# A minibinder on a Streptomonospora phage protein

The surface this binder covers pairs an exposed strand with a neighbouring loop rich in nonpolar side chains. It belongs to an HK97 gp10 family phage protein from Streptomonospora.

The target sequence: MRNHDRLTPSQQEALLREIGRTLVKAAPRNWDELTLECDALFDFSTTKATAVLDDGSTEQVSTPAEVAVKLGQLRAGMYSPGKGTWYKAVYRVTRPGRFKVHYSYDEEPSFPIPTHDHDFLVDSRVYPRDNDATPDWLRRRLAAALEAEAIAKANGN

The starting binder, 79 residues long: MLSKKELKLLKEKLKEAFKKEGYSVVLGGYIKSVRKKFKENPEFTLEVKSSSMLKKIKNKSLKKNIKKALEEVIKKRKK

Backbone model:
Amino acid sequence: MRNHDRLTPSQQEALLREIGRTLVKAAPRNWDELTLECDALFDFSTTKATAVLDDGSTEQVSTPAEVAVKLGQLRAGMYSPGKGTWYKAVYRVTRPGRFKVHYSYDEEPSFPIPTHDHDFLVDSRVYPRDNDATPDWLRRRLAAALEAEAIAKANGN
Amino acid sequence: MLSKKELKLLKEKLKEAFKKEGYSVVLGGYIKSVRKKFKENPEFTLEVKSSSMLKKIKNKSLKKNIKKALEEVIKKRKK
């Protein structure tokens, strides 16, 4: 939960190590680099993993649903009041087992299906941002979502 | 309105559709949107068959997989 489940840096690292172990276990034995890409909102996320193999080719890595759950826990635990949480994460593992993660708080998440403006409003109610932490693309989606909600209520929805 | 069994089938089949394209997913919001369409839109079967709700999906394979998933739920409801 956002207010009572805030993760310490040590707890964040523990989750990232668990994700890394799961990725390595799922990866082909000749992997050279693993990349996990997550795009997320409160009720909607997609996670995709790929491996670069020792011959330079790439291969999809099938990840257990547990990875998406753990990424959701991480996202919730990284919420900072007034600053929200991240929309995108890129997680990389290289041999012999080093990992790096990059979080994007201000880039619009990229999903393989279209999103509704309401999806962002739901997320922003759970993970509020101050005005100065709200990028223009998000401000536009929130304004559109609020307008649509007001119209629906006026029509008895 | 979807029954509990139909909702379980919807969740399972949609996750499978994304998994075939390499995605691990949380679909709570999408499931809620689909449930609302089943409840409120008598033309939803036609919208699925025409792919009108799926037009913006660029990945043809994913689009096809999602369409099949929705059609399975529609077929289950007729029984």

At the outset, binder residues Ser24 to Gly29 form backbone hydrogen bonds with the target's Thr47, Ser45 and Asp43, while the binder's Phe18, Tyr23, Tyr30, Ile57 and Leu62 gather around the target's Pro112 and Ile113.

Every structure and binding outcome here is a computer prediction, not a measurement. All mutations are in the binder, and each candidate is compared with the parent, the best design so far.

## Val25 to Tyr

What happens when Val25, in the binder's strand, becomes tyrosine? The mutation is predicted to be severely damaging. Valine rests against the target's Thr46, whereas the candidate has no reliable bound structure. The ring may be too bulky where the strands meet.

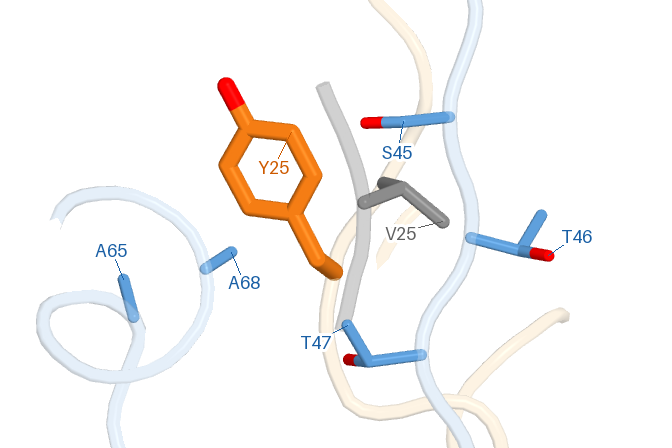
Val25 to Tyr near the target's Thr46, with the old side chain gray, the new one orange and target residues blue. In every panel, a dashed line is a polar contact in that particular model; only those that persist from model to model count as bonds in the text.

## Lys32 to Arg

Does it matter which base sits at position 32, in the second helix? Arginine is predicted to be advantageous, and this candidate becomes the parent. The salt bridge to the target's Asp43 persists, and binder Val26 now touches that aspartate too. Arginine's flat guanidinium group may engage the carboxylate better.

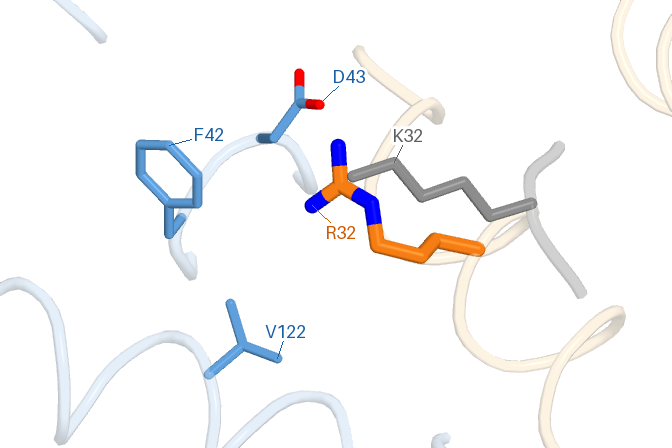
Lys32 to Arg beside the target's Phe42 and Asp43.

## Lys36 to Tyr

How does tyrosine fare one turn along, in place of Lys36? It scores below the parent. Lysine lies against the target's His118, but the ring finds no lasting partner in this candidate, which may account for the drop.

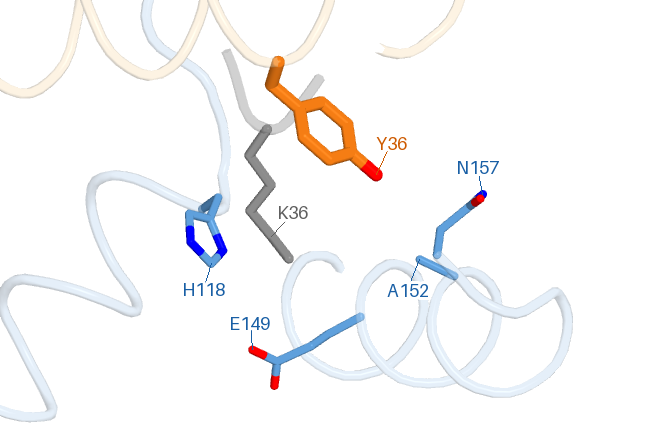
Lys36 to Tyr near the target's His118 and Glu149.

## Lys37 to Ile

And if the neighbouring Lys37 becomes isoleucine? This is predicted to be strongly deleterious. Neither side chain touches the target consistently, so the contacts offer no explanation.

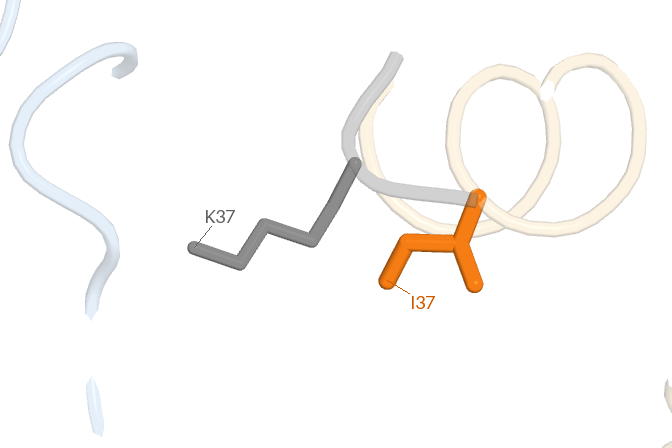
Lys37 to Ile, with no target residue near enough to draw.

## Ser24 to Glu and Lys36 to Tyr

What if glutamate replaces the strand's Ser24 alongside tyrosine at 36? The pair is predicted to destabilize the complex. Position 24 keeps its backbone bond to the target's Thr47 but trades Thr63 for Ala65, and binder Lys19 gains a hydrogen bond to the target's Thr63 backbone. Tyr36 again misses the target's His118, so glutamate need not be responsible.

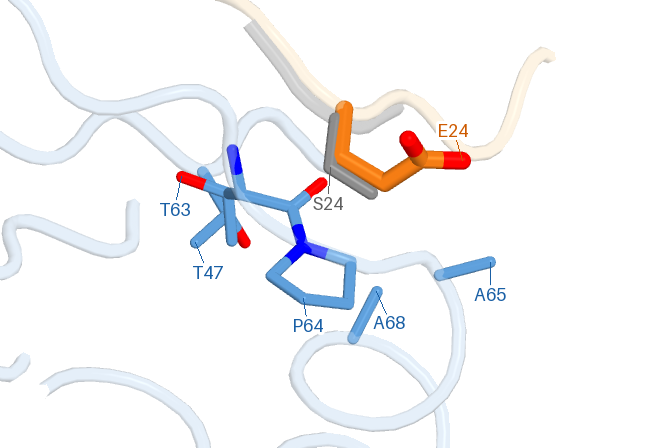
Ser24 to Glu near the target's Thr47, Thr63 and Ala65.

## Glu40 to Trp

How does tryptophan do in place of Glu40, late in the second helix? It is predicted to be damaging. Glutamate leans on the target's Ala152, while the indole makes no stable contact, perhaps because it is too large and rigid to settle there.

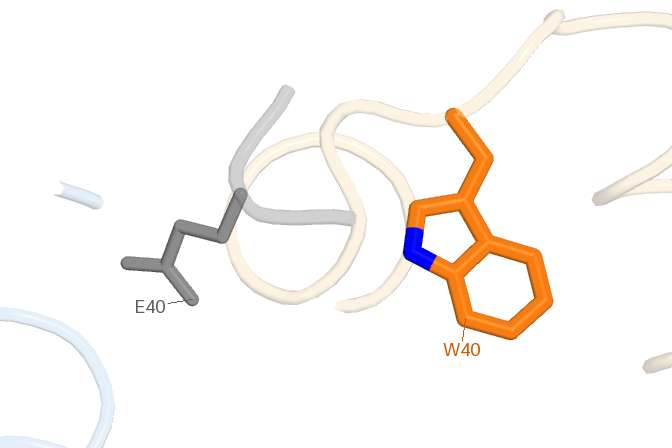
Glu40 to Trp, with the old binder overlaid on the new pose and no target residue within drawing range.

## Glu21 to Thr and Val26 to Ile

What follows from threonine at 21, in the first helix, with isoleucine at 26? The candidate scores far below the parent. Both positions retain their backbone hydrogen bonds, to the target's Lys48 and Ser45 respectively. Ile26 also reaches the target's Ala68, and binder Arg32 adds a salt bridge to Asp119. These contacts do not explain the fall, and neither mutation can be singled out.

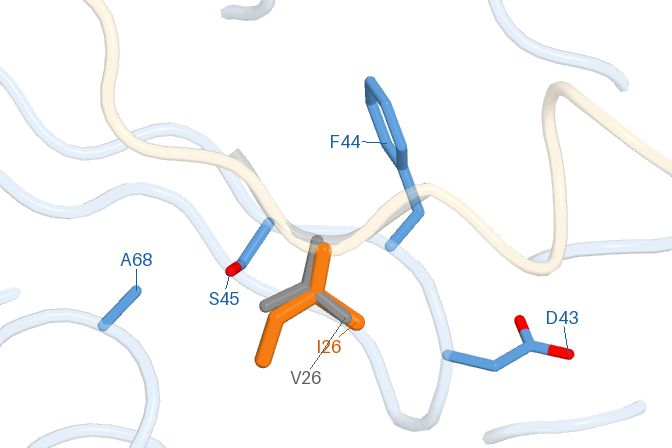
Val26 to Ile among the target's Asp43, Ser45 and Ala68.

## Tyr30 to Leu

Can leucine stand in for Tyr30, early in the second helix? The swap is predicted to be deleterious. Tyrosine spans the target's Phe44, Ile113 and His116, but leucine reaches only Ile113. Binder Arg32 gains a salt bridge to the target's Asp119, apparently too little to replace the broad ring.

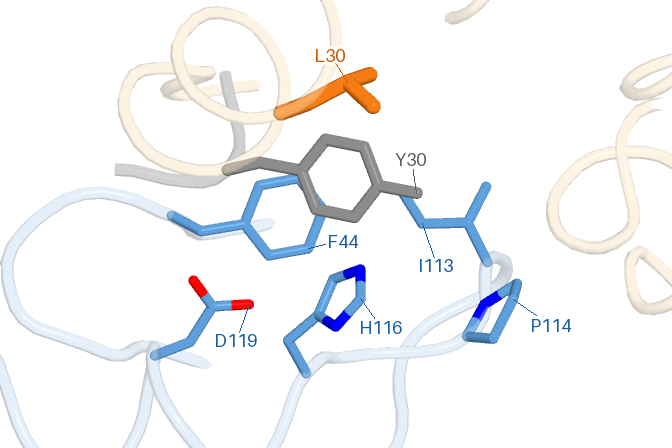
Tyr30 to Leu facing the target's Phe44, Ile113 and His116.

## Lys36 to Tyr, Lys37 to Ile and Ile66 to Val

What do tyrosine at 36 and isoleucine at 37 do together with valine at 66, in the fourth helix? The trio is predicted to be beneficial and is carried forward. Tyr36 now meets the target's His118 and Ile37 its His116, while position 66 gives up a faint contact with Ile113. Tyr36 and Ile37 each scored poorly alone, so the combination may seat the helix differently. Val66 is never tested separately, leaving its share unknown.

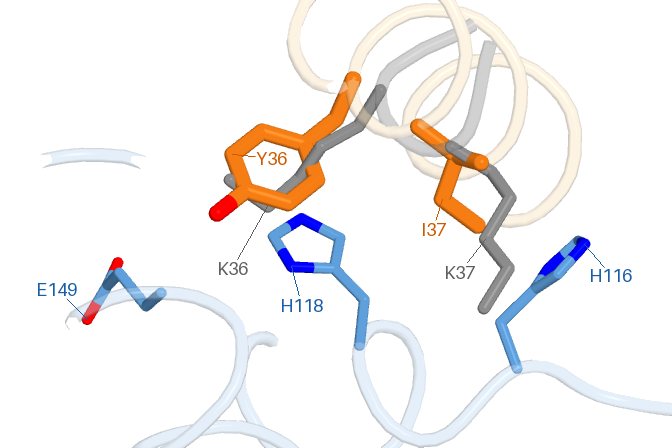
Lys36 to Tyr and Lys37 to Ile by the target's His116, His118 and Glu149.

## Ser24 to Glu

What does glutamate at 24 do alone on this parent? It is predicted to be neutral, and serine stays. The residue shifts from the target's Thr63 to Pro64 and Ala65, keeping its backbone bond to Thr47. That bond probably matters more than the side chain.

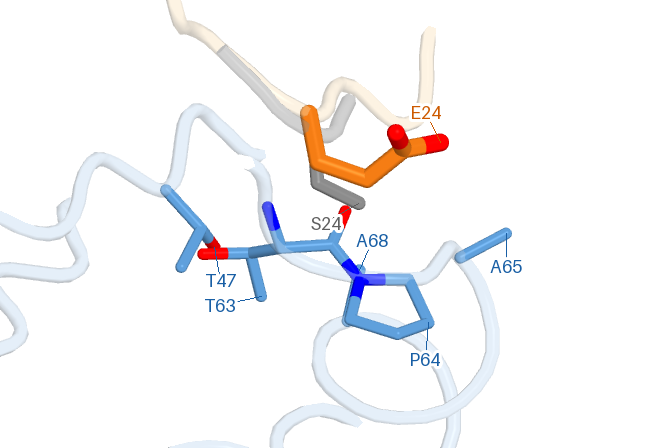
Ser24 to Glu beside the target's Thr47, Pro64 and Ala65.

## Gly22 to Ala, Ser33 to Glu and Glu40 to Trp

How about alanine at loop position 22, glutamate at 33 and tryptophan at 40? Together they are predicted to be highly damaging. No dependable bound structure emerges. In the parent, Gly22 grazes the target around Thr47, Ser33 touches its His116 and hydrogen-bonds to Asp119, and Glu40 meets Ala152. Glu33 could repel that aspartate, but any of the three mutations may contribute.

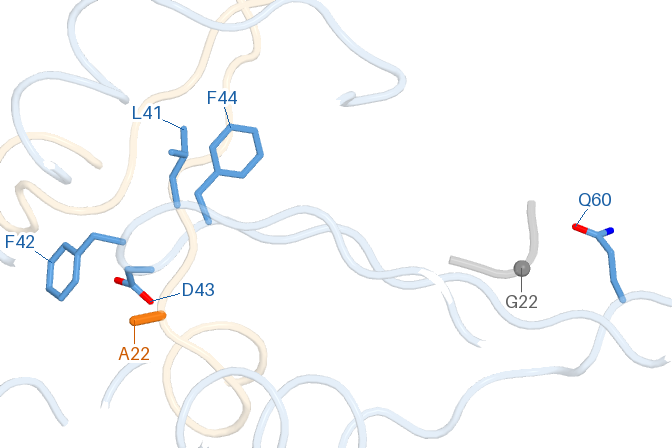
Gly22 to Ala, with the candidate overlaid on the parent's pose and the target's Phe42, Phe44 and Gln60 shown.

## Tyr23 to Phe and Leu27 to Asp

What if the residues flanking the strand, Tyr23 and Leu27, become phenylalanine and aspartate? The pair is predicted to destabilize the complex greatly, and no trustworthy pose results. In the parent, Tyr23 contacts the target's Thr46, Lys48 and Pro112, and Leu27 covers its Phe44. Placing a charge against that ring is the likelier cost, though it is not isolated.

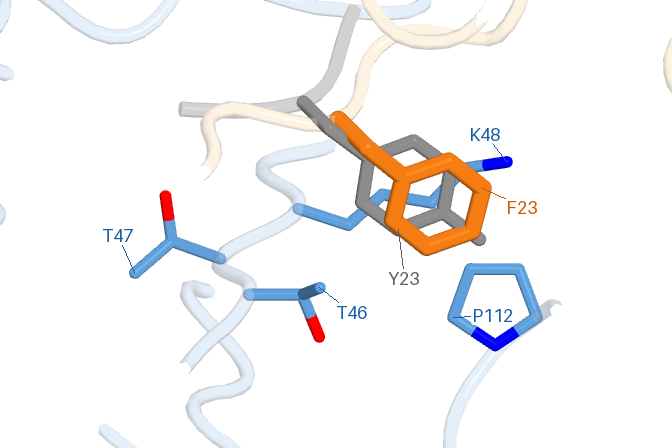
Tyr23 to Phe near the target's Thr46, Lys48 and Pro112.

## Val26 to Ala, Ser33 to Tyr and Ile37 to Phe

Where does alanine at 26 lead, with tyrosine at 33 and phenylalanine at 37? The candidate scores far below the parent. Ala26 loses the target's Asp43, Tyr33 leaves His116 and Asp119 for Thr115, and Phe37 loses His116. Binder Tyr36 picks up that histidine, but Gly28, Tyr30 and Glu40 all shed contacts. The new rings may displace the helix, although the smaller Ala26 could share the blame.

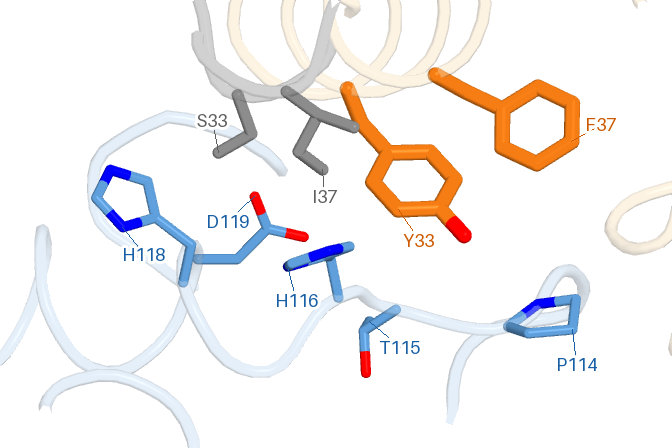
Ser33 to Tyr and Ile37 to Phe near the target's Thr115, His116 and Asp119.

## Glu40 to Gln and Lys49 to Tyr

What comes of glutamine at 40 and tyrosine at 49, in the third helix? They are predicted to stabilize the complex, and both enter the parent. Gln40 keeps the target's Ala152 and adds a backbone hydrogen bond with Asn157. Tyr49 hydrogen-bonds to the target's His116, where lysine had no regular partner, and binder Phe18 gains contact with Thr46. Either new polar link could contribute.

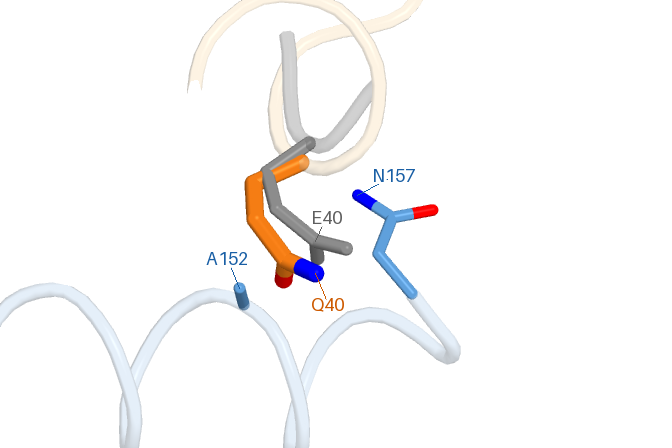
Glu40 to Gln beside the target's Ala152 and Asn157.

## Tyr23 to Phe and Ser24 to His

How does phenylalanine at 23 fare with histidine at 24? The pair is predicted to be tolerated, leaving the parent unchanged. Phe23 preserves the contacts with the target's Thr46, Lys48 and Pro112, so the hydroxyl seems dispensable, casting more suspicion on Asp27 earlier. His24 keeps the bond to the target's Thr47 and adds Thr63, Ala65 and Ala68 without evident gain.

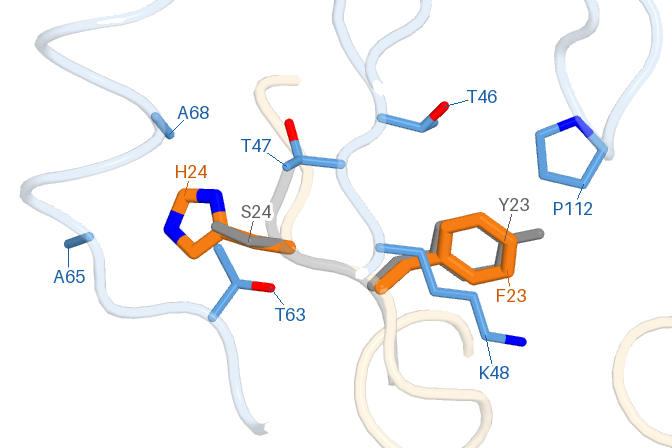
Tyr23 to Phe and Ser24 to His around the target's Thr47, Ala65 and Pro112.

## Tyr36 to Arg

What does arginine do in place of Tyr36? It scores about level with the parent and is not kept. Contact with the target's His118 survives, but the hydrogen bond to Glu149 goes. A new bond from binder Tyr30 to the target's Pro114 backbone may compensate.

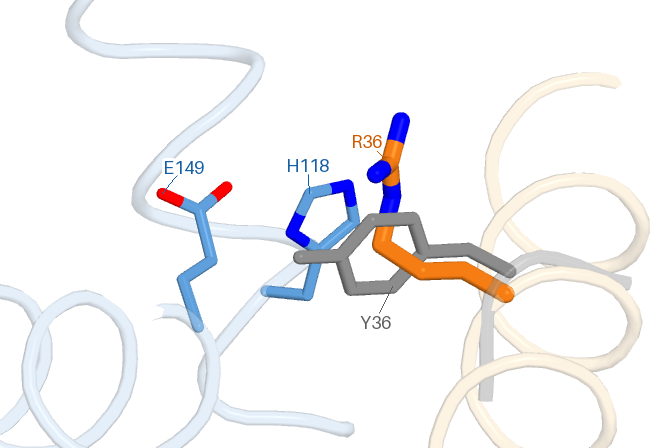
Tyr36 to Arg by the target's His118 and Glu149.

## Val26 to Leu, Arg32 to Leu and Tyr36 to His

And leucines at 26 and 32, with histidine at 36? The set is predicted to be neutral, so the parent stands. Leu32 forfeits the salt bridge to the target's Asp43, while Leu26 extends to Phe44, Ala68 and Val69. His36 touches the target's His118 and Glu149, now hydrogen-bonding to the former. Binder Gly22 and Ser24 gain bonds to the target's Thr63 and Pro64, as Glu21 loses Lys48. Gains and losses plausibly cancel.

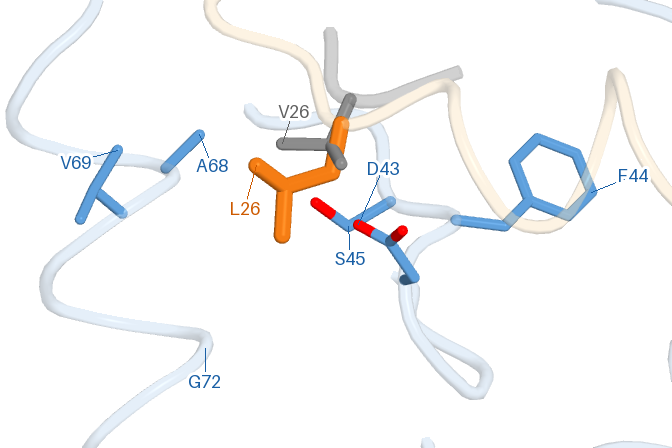
Val26 to Leu near the target's Phe44, Ala68 and Val69.

## The resulting design

The best design carries Lys32 to Arg, Lys36 to Tyr, Lys37 to Ile, Glu40 to Gln, Lys49 to Tyr and Ile66 to Val. It scores far above the start, with a confidently predicted interface.

Its sequence: MLSKKELKLLKEKLKEAFKKEGYSVVLGGYIRSVRYIFKQNPEFTLEVYSSSMLKKIKNKSLKKNVKKALEEVIKKRKK

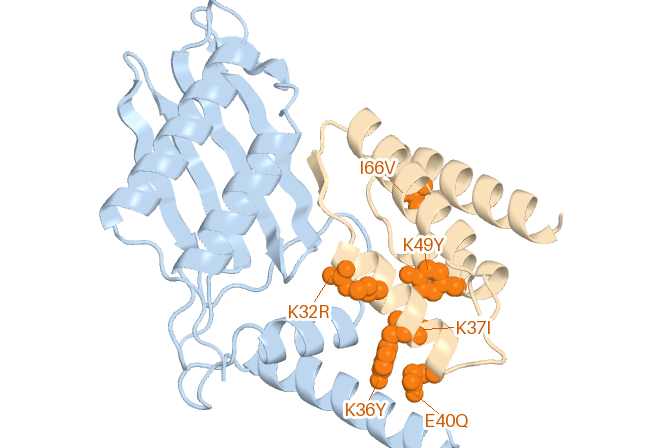
The final complex, with the target pale blue, the binder pale orange and mutated side chains as orange spheres.

## What this target wants

The predictions favor a binder strand paired with the target's Asp43 to Thr47, with compact valine at binder position 25 and nonpolar leucine at 27. Position 24 accepts varied polar side chains. Aromatic rings at binder positions 18, 23 and 30, supported by Met53, Ile57 and Leu62, cover the target's Pro112 and Ile113.

Along the second helix, they favor arginine over lysine opposite the target's Asp43, a small Ser33 by its Asp119, and Tyr36 with Ile37 and Val66 as a set. Once that set is present, arginine also serves at 36. Gln40 and Tyr49 jointly add hydrogen bonds to the target's Asn157 and His116.

They disfavor tyrosine at 25, leucine at 30 and tryptophan at 40. Charge at 27 and larger residues at 33 also look risky, though both appear only alongside other mutations.